# Designing a nanobody against ribosomal protein uS17

The site on bacterial small ribosomal subunit protein uS17 poses a problem of mixed chemistry. Its strands place greasy valine, isoleucine and leucine side chains among lysines, arginines and glutamates. A binder must cover the nonpolar patches without burying charges or backbone groups that have no partner.

Target sequence: MNQPAQVDPAASNPAGASSSVASDGVRGGIRKRVVGIVESDKMQKTRVVSVTEQRRHPKYGKYLKRTQTFHVHDEKNESKAGDRVLIIETRPLSRTKRWRLMQVLERAL

Starting nanobody: QVQLVESGGGSVQAGGSLRLSCAASGQKYGPLAMGWFRQAPGKEREGVAALIRYLGSTYYADSVKGRFTVSLDNAKNTVYLQMNSLKPEDTALYYCAANHGYSDELLDEGSYDYWGQGTQVTVSA

Predicted structure:
Amino acid sequence: MNQPAQVDPAASNPAGASSSVASDGVRGGIRKRVVGIVESDKMQKTRVVSVTEQRRHPKYGKYLKRTQTFHVHDEKNESKAGDRVLIIETRPLSRTKRWRLMQVLERAL
Amino acid sequence: QVQLVESGGGSVQAGGSLRLSCAASGQKYGPLAMGWFRQAPGKEREGVAALIRYLGSTYYADSVKGRFTVSLDNAKNTVYLQMNSLKPEDTALYYCAANHGYSDELLDEGSYDYWGQGTQVTVSA
Repeated sequence: MNQPAQVDPAASNPAGASSSVASDGVRGGIRKRVVGIVESDKMQKTRVVSVTEQRRHPKYGKYLKRTQTFHVHDEKNESKAGDRVLIIETRPLSRTKRWRLMQVLERAL
Repeated sequence: QVQLVESGGGSVQAGGSLRLSCAASGQKYGPLAMGWFRQAPGKEREGVAALIRYLGSTYYADSVKGRFTVSLDNAKNTVYLQMNSLKPEDTALYYCAANHGYSDELLDEGSYDYWGQGTQVTVSA
């Protein structure tokens, strides 16, 4: 057994990724983490972040790309448009914010 | 447009080890999903190992679990496949594959947009 995958295949896969992003937020303390790109940084403490995934079409078996956007709380206004960021589910912070910035992973420049 | 360059292939006797490398270049953001596939003569290409950058998730085909380890060097934008306890049935052309986004099946070749040219691994009895 190698250094165990930090994600147990039985616990987080057969879908392969933690990112079949739940639109309903945090469930009983389980917080999903995803990586996305900041699309907008114009609002105070709020960022629009896009996450792209490929999913197999249930009928035809082809893979289709799907991009979702999330409103993400960025308390310190740390992230800027173009940054690649790690975000995590949180309790609802507003009608649309159910995610918060965890870390800026790659700066736009 | 991501360019993938594999290296580290070669010939080895059964029980030996090899480490494959795959460097990704050509875009501002490195790929999020990276994987290794292999194709033996007369067989379909199959997934071997894969990972998701930053999230720590790794995935392995049952035939290689415990023998192969996939890892990533973020600074070099390079994924590795450490192959230990090699068997003749591991003989194949090994491909690196990458995608910018997530997928629901990381060991399926349909999940990946970018592919390397492949590096040959030959394991003699």

All structures and effects here are computed, and none is confirmed by experiment. Numbering runs sequentially along each chain, not by an antibody scheme. Substitutions are always in the binder, and each candidate is compared with the current lead, initially the starting nanobody.

## The CDR loops around target V35

The first candidate, L55W in CDR2, decreases predicted affinity. Leucine packs against target R33 and V35, whereas tryptophan rests on target L86 instead. The pose shifts, and binder Y102 loses target V34 and V51, suggesting that the large ring fits poorly.

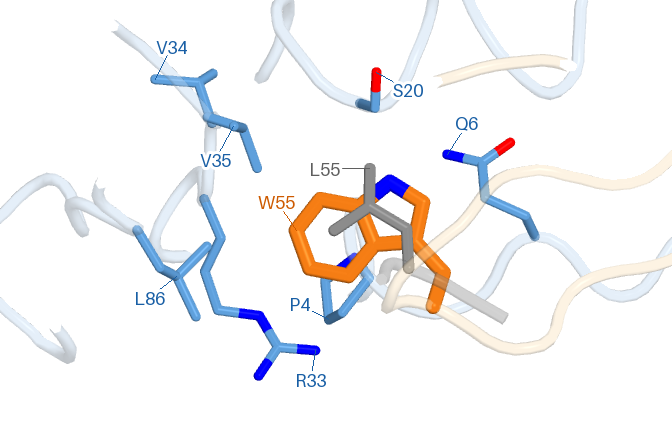
L55W near target R33, V35 and L86, with the old side chain gray, the new one orange and target residues blue. Each close-up shows one of several predicted models, with close polar atoms joined by dashes; the text goes by what most predictions agree on, which may be fewer bonds.

With Y29K/L32R/Y59R/D104S, predicted affinity decreases. In CDR1, K29 keeps the tyrosine's contacts and adds target E106, while R32 gains a hydrogen bond to the target V35 backbone. Binder Y102 loses its own bond to that backbone, and R59 and S104 find no lasting partners. No single substitution can be blamed.

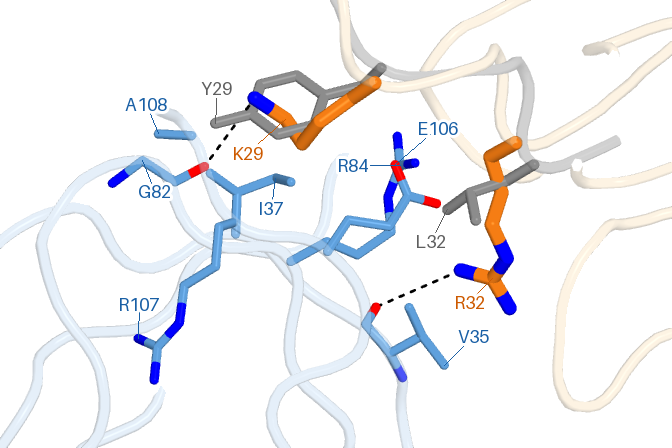
Y29K and L32R near target V35, I37, R84 and E106.

Y102N, in CDR3, leaves predicted affinity essentially unchanged. Asparagine gives up the ring's packing on target V35 and V51 but preserves the backbone-to-backbone hydrogen bonds with target T52 and Q54. Such bonds need no particular side chain, which may explain the tolerance.

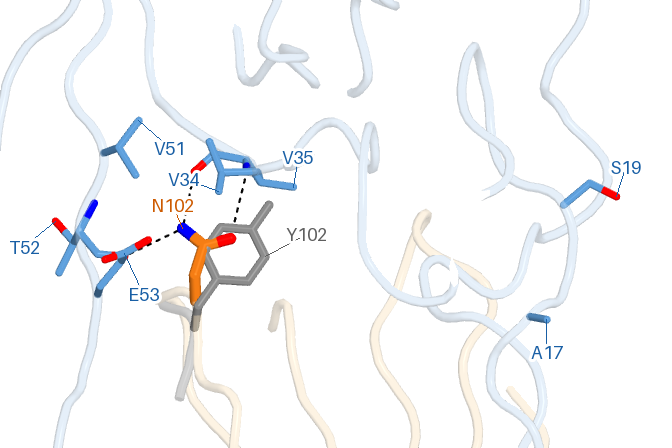
Y102N near target V34, V35, T52 and E53.

Predicted affinity also holds steady with Y102Q. Glutamine packs only against target V34, yet retains the same backbone pairing and the hydrogen bond to the target V35 backbone. The aromatic ring appears dispensable.

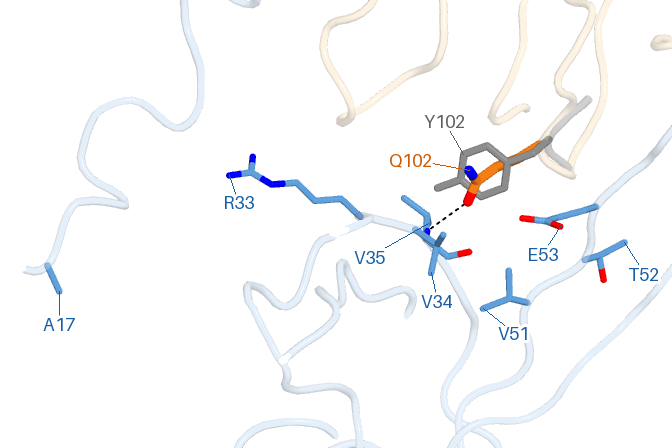
Y102Q near target V34, V35 and T52.

## CDR1, CDR2 and the patch around target R84

Y29H increases predicted affinity and becomes the current lead. Like tyrosine, histidine packs against target I37 and R84 and hydrogen-bonds to the target G82 backbone. It also bonds to target E106, and binder R53 forms a salt bridge with that glutamate. A compact ring with polar nitrogens plausibly suits this partly greasy, partly charged spot.

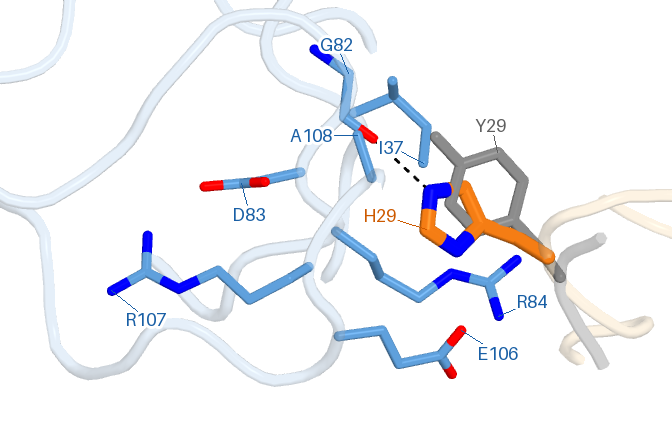
Y29H near target I37, G82, R84 and E106.

For H29D/Y54I/L55D/S103Y, predicted affinity decreases sharply. No reliable pose emerges, so explanations are tentative. D29 would bring negative charge toward target E106, I54 cannot reproduce the tyrosine's hydrogen bond to it, and D55 would put a charge against target V35. Y103 adds bulk where serine bonds to the target Q54 backbone.

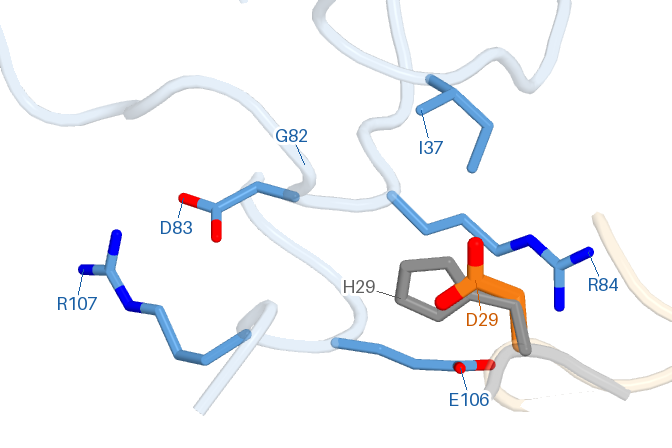
H29D laid onto the earlier design's pose, near target I37, R84 and E106.

S57N makes little difference to predicted affinity, and the current lead stays. This CDR2 serine only grazes target A22, and asparagine has no stable contact. The bridge from binder R53 to target E106 disappears, so that bridge may contribute little.

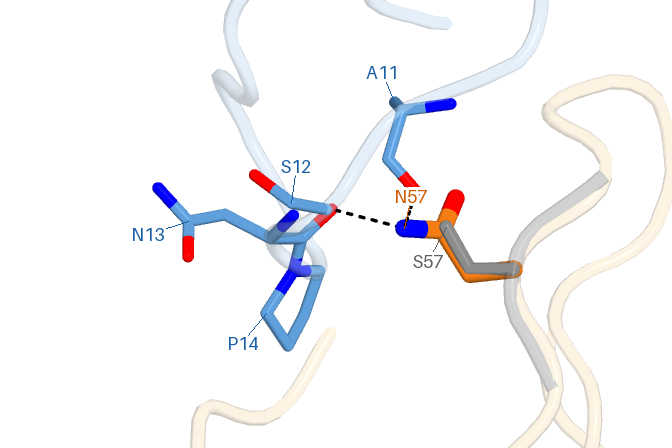
S57N near target A11 to P14, with the old binder laid onto the new pose.

L32Y brings a large decrease in predicted affinity. Leucine packs against target V35 and R84, but tyrosine keeps only V35. As the pose shifts, binder N99 and Y102 lose hydrogen bonds to target Q54 and the V35 backbone, respectively. The longer, rigid side chain may be unseating CDR3.

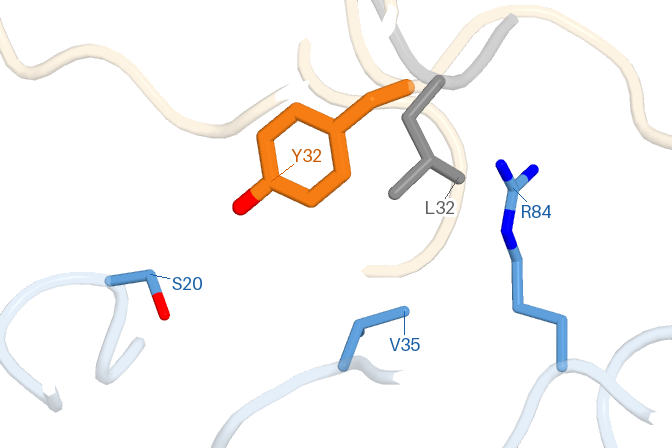
L32Y near target V35 and R84.

## CDR3 along target T52 to K65, and the neighboring loops

Predicted affinity increases with G30K/G101W/D104R/S111V, which becomes the current lead. K30 keeps the backbone hydrogen bond to target R84 and adds another to target E106, against which it also packs. W101 covers target T52 and K65, and V111 settles on target Y63, where glycine and serine offered little. R104 trades a salt bridge with target R55 for one with target E53, though R55 remains close and may repel it. The added packing plausibly helps, but the credit belongs to the set.

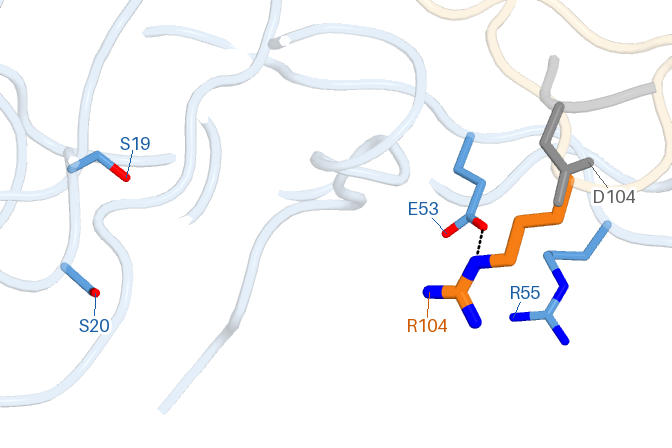
D104R near target E53 and R55.

On this new background, S57N again leaves predicted affinity about level. Serine now hydrogen-bonds to the backbone of target D8, and asparagine loses that bond at no evident cost. This contact with the target's N-terminal stretch seems expendable.

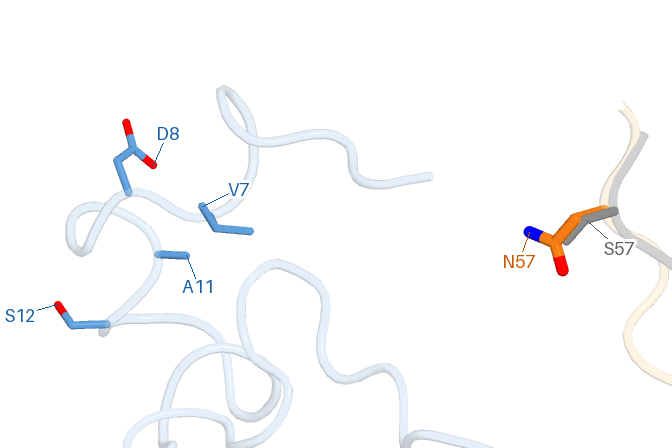
S57N near target V7, D8 and A11.

With S103F, predicted affinity decreases. Serine both packs against target Q54 and hydrogen-bonds to its backbone, while phenylalanine only packs. Binder Y102 also loses its bond to the target Q6 backbone. A small hydroxyl probably serves this strand better than a bulky ring.

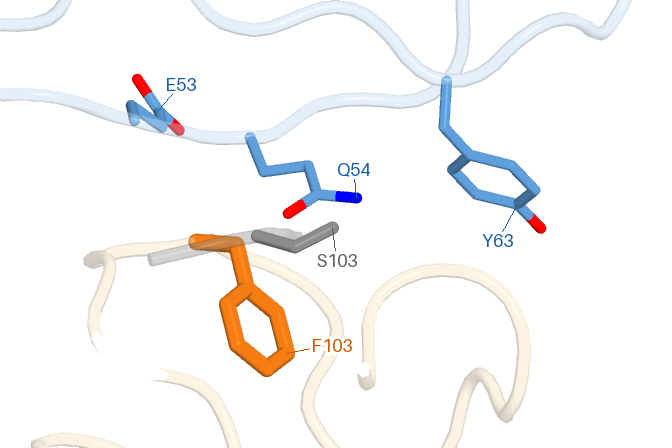
S103F near target E53, Q54 and Y63.

The conservative E105D has no appreciable effect on predicted affinity, so glutamate stays. The shorter acid replaces packing on target Y63 with a hydrogen bond to it, while binder Y102 loses target A5 and Q6. These changes may roughly cancel.

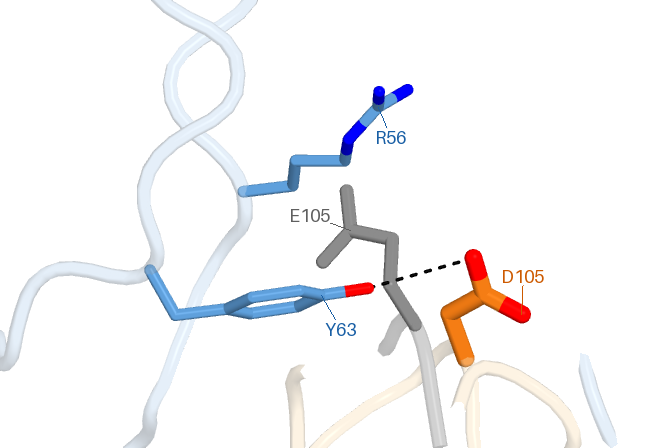
E105D near target R56 and Y63.

R53K keeps the CDR2 charge, yet predicted affinity decreases steeply. Arginine only brushes target E106, and lysine has no persistent contact. Binder K30 stops packing against target E106, but the contacts do not explain so large an effect.

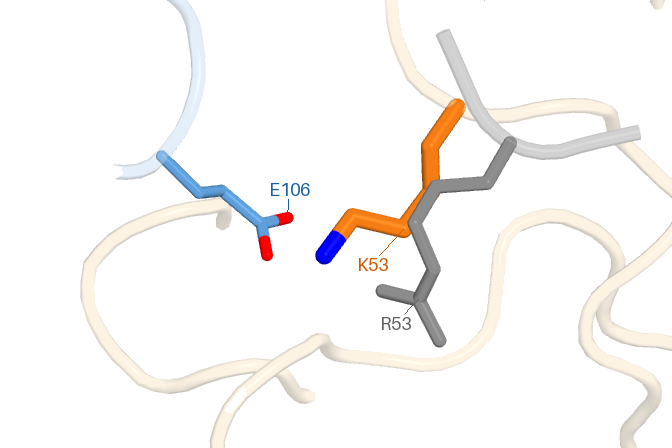
R53K near target E106.

K28R/W101D/Y102Q/G110E increases predicted affinity and takes over as the current lead. D101 still packs against target T52 and now forms a salt bridge with target K65. E110 packs on target Y63, and binder D108 gains a salt bridge with target R56. Q102 releases target A5 to V7 but keeps its backbone pairing with target Q54, while R28 largely withdraws from target A108. Better charge matching on this basic surface is a plausible cause, though no substitution is tested alone on this background.

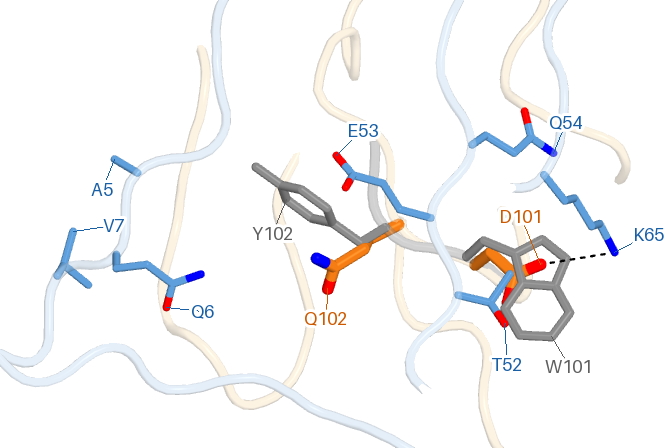
Y102Q and W101D near target T52, E53, Q54 and K65.

## Contacts around target R33, V35 and E106

L55F decreases predicted affinity. Phenylalanine keeps leucine's contacts with target R33 and V35 and adds target V34 and L86. However, binder Y54 loses target V35, and binder Q102 and R104 lose target E53. As with tryptophan, a ring here seems to disturb contacts elsewhere.

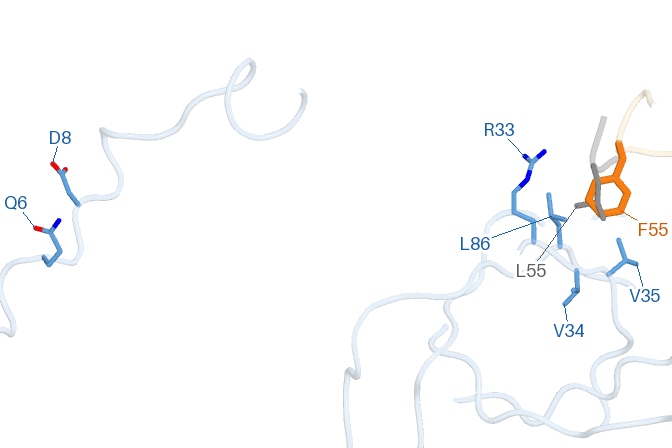
L55F near target R33, V34, V35 and L86.

Predicted affinity barely moves with K30R, and lysine is retained. Both residues pack against target E106 and use their backbone to bond with target R84 and E106, so either long, basic side chain appears to serve.

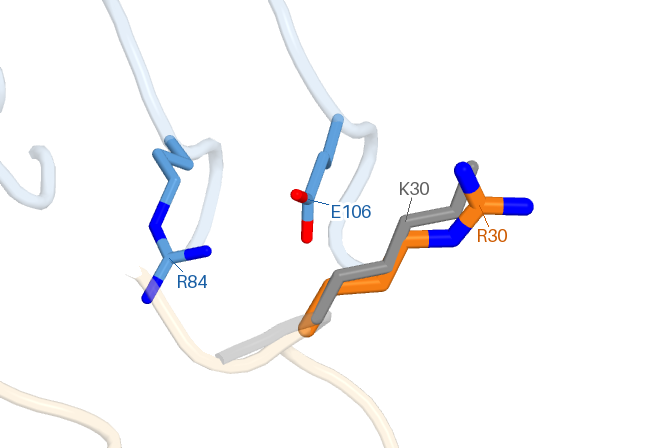
K30R near target R84 and E106, with the old binder laid onto the new pose.

Under R28S/L55V/Y59W/D101P, predicted affinity decreases greatly. The complex has no trustworthy pose, leaving the cause uncertain. Positions 28 and 59 had only marginal contacts. Proline removes the acid paired with target K65 and may constrain CDR3, while valine may be too short to cover target R33 and V35.

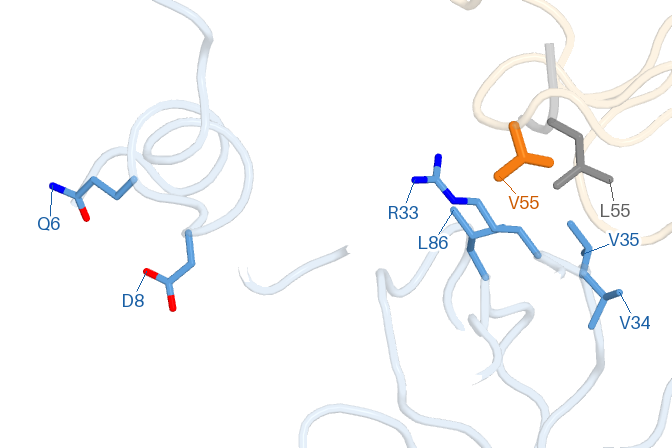
L55V near target R33, V35 and L86.

## What this target wants from a binder

The best design is the current lead, carrying K28R/Y29H/G30K/G101D/Y102Q/D104R/G110E/S111V. Its predicted affinity is far higher than at the start, and its interface is modelled with confidence.

Final nanobody: QVQLVESGGGSVQAGGSLRLSCAASGQRHKPLAMGWFRQAPGKEREGVAALIRYLGSTYYADSVKGRFTVSLDNAKNTVYLQMNSLKPEDTALYYCAANHDQSRELLDEEVYDYWGQGTQVTVSA

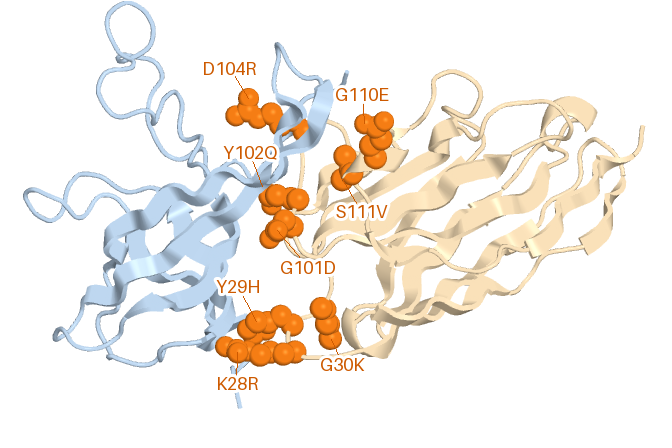
The final complex, with the target pale blue, the binder pale orange and side chains that differ from the start as orange spheres.

Around target R84 and E106, the predictions favor histidine at binder position 29, the only substitution to help on its own, with lysine or arginine at 30. Over target V35, they favor leucine at binder positions 32 and 55. Binder Y54 stays alongside, hydrogen-bonding to target E106, and binder position 53 prefers arginine to lysine despite little direct contact.

In CDR3, the favored design pairs the backbone of position 102 with target Q54, supported by a small hydrogen-bonding serine at 103. Binder D101, R104 and D108 meet opposite charges on target K65, E53 and R56, while binder E105, D108, E110 and V111 gather on target Y63. Much of this arrangement is supported only as a combination.

The predictions leave some freedom at binder positions 57, 102 and 105. They argue against bulky aromatics at 32, 55 and 103, where a ring tends to cost contacts elsewhere in the interface.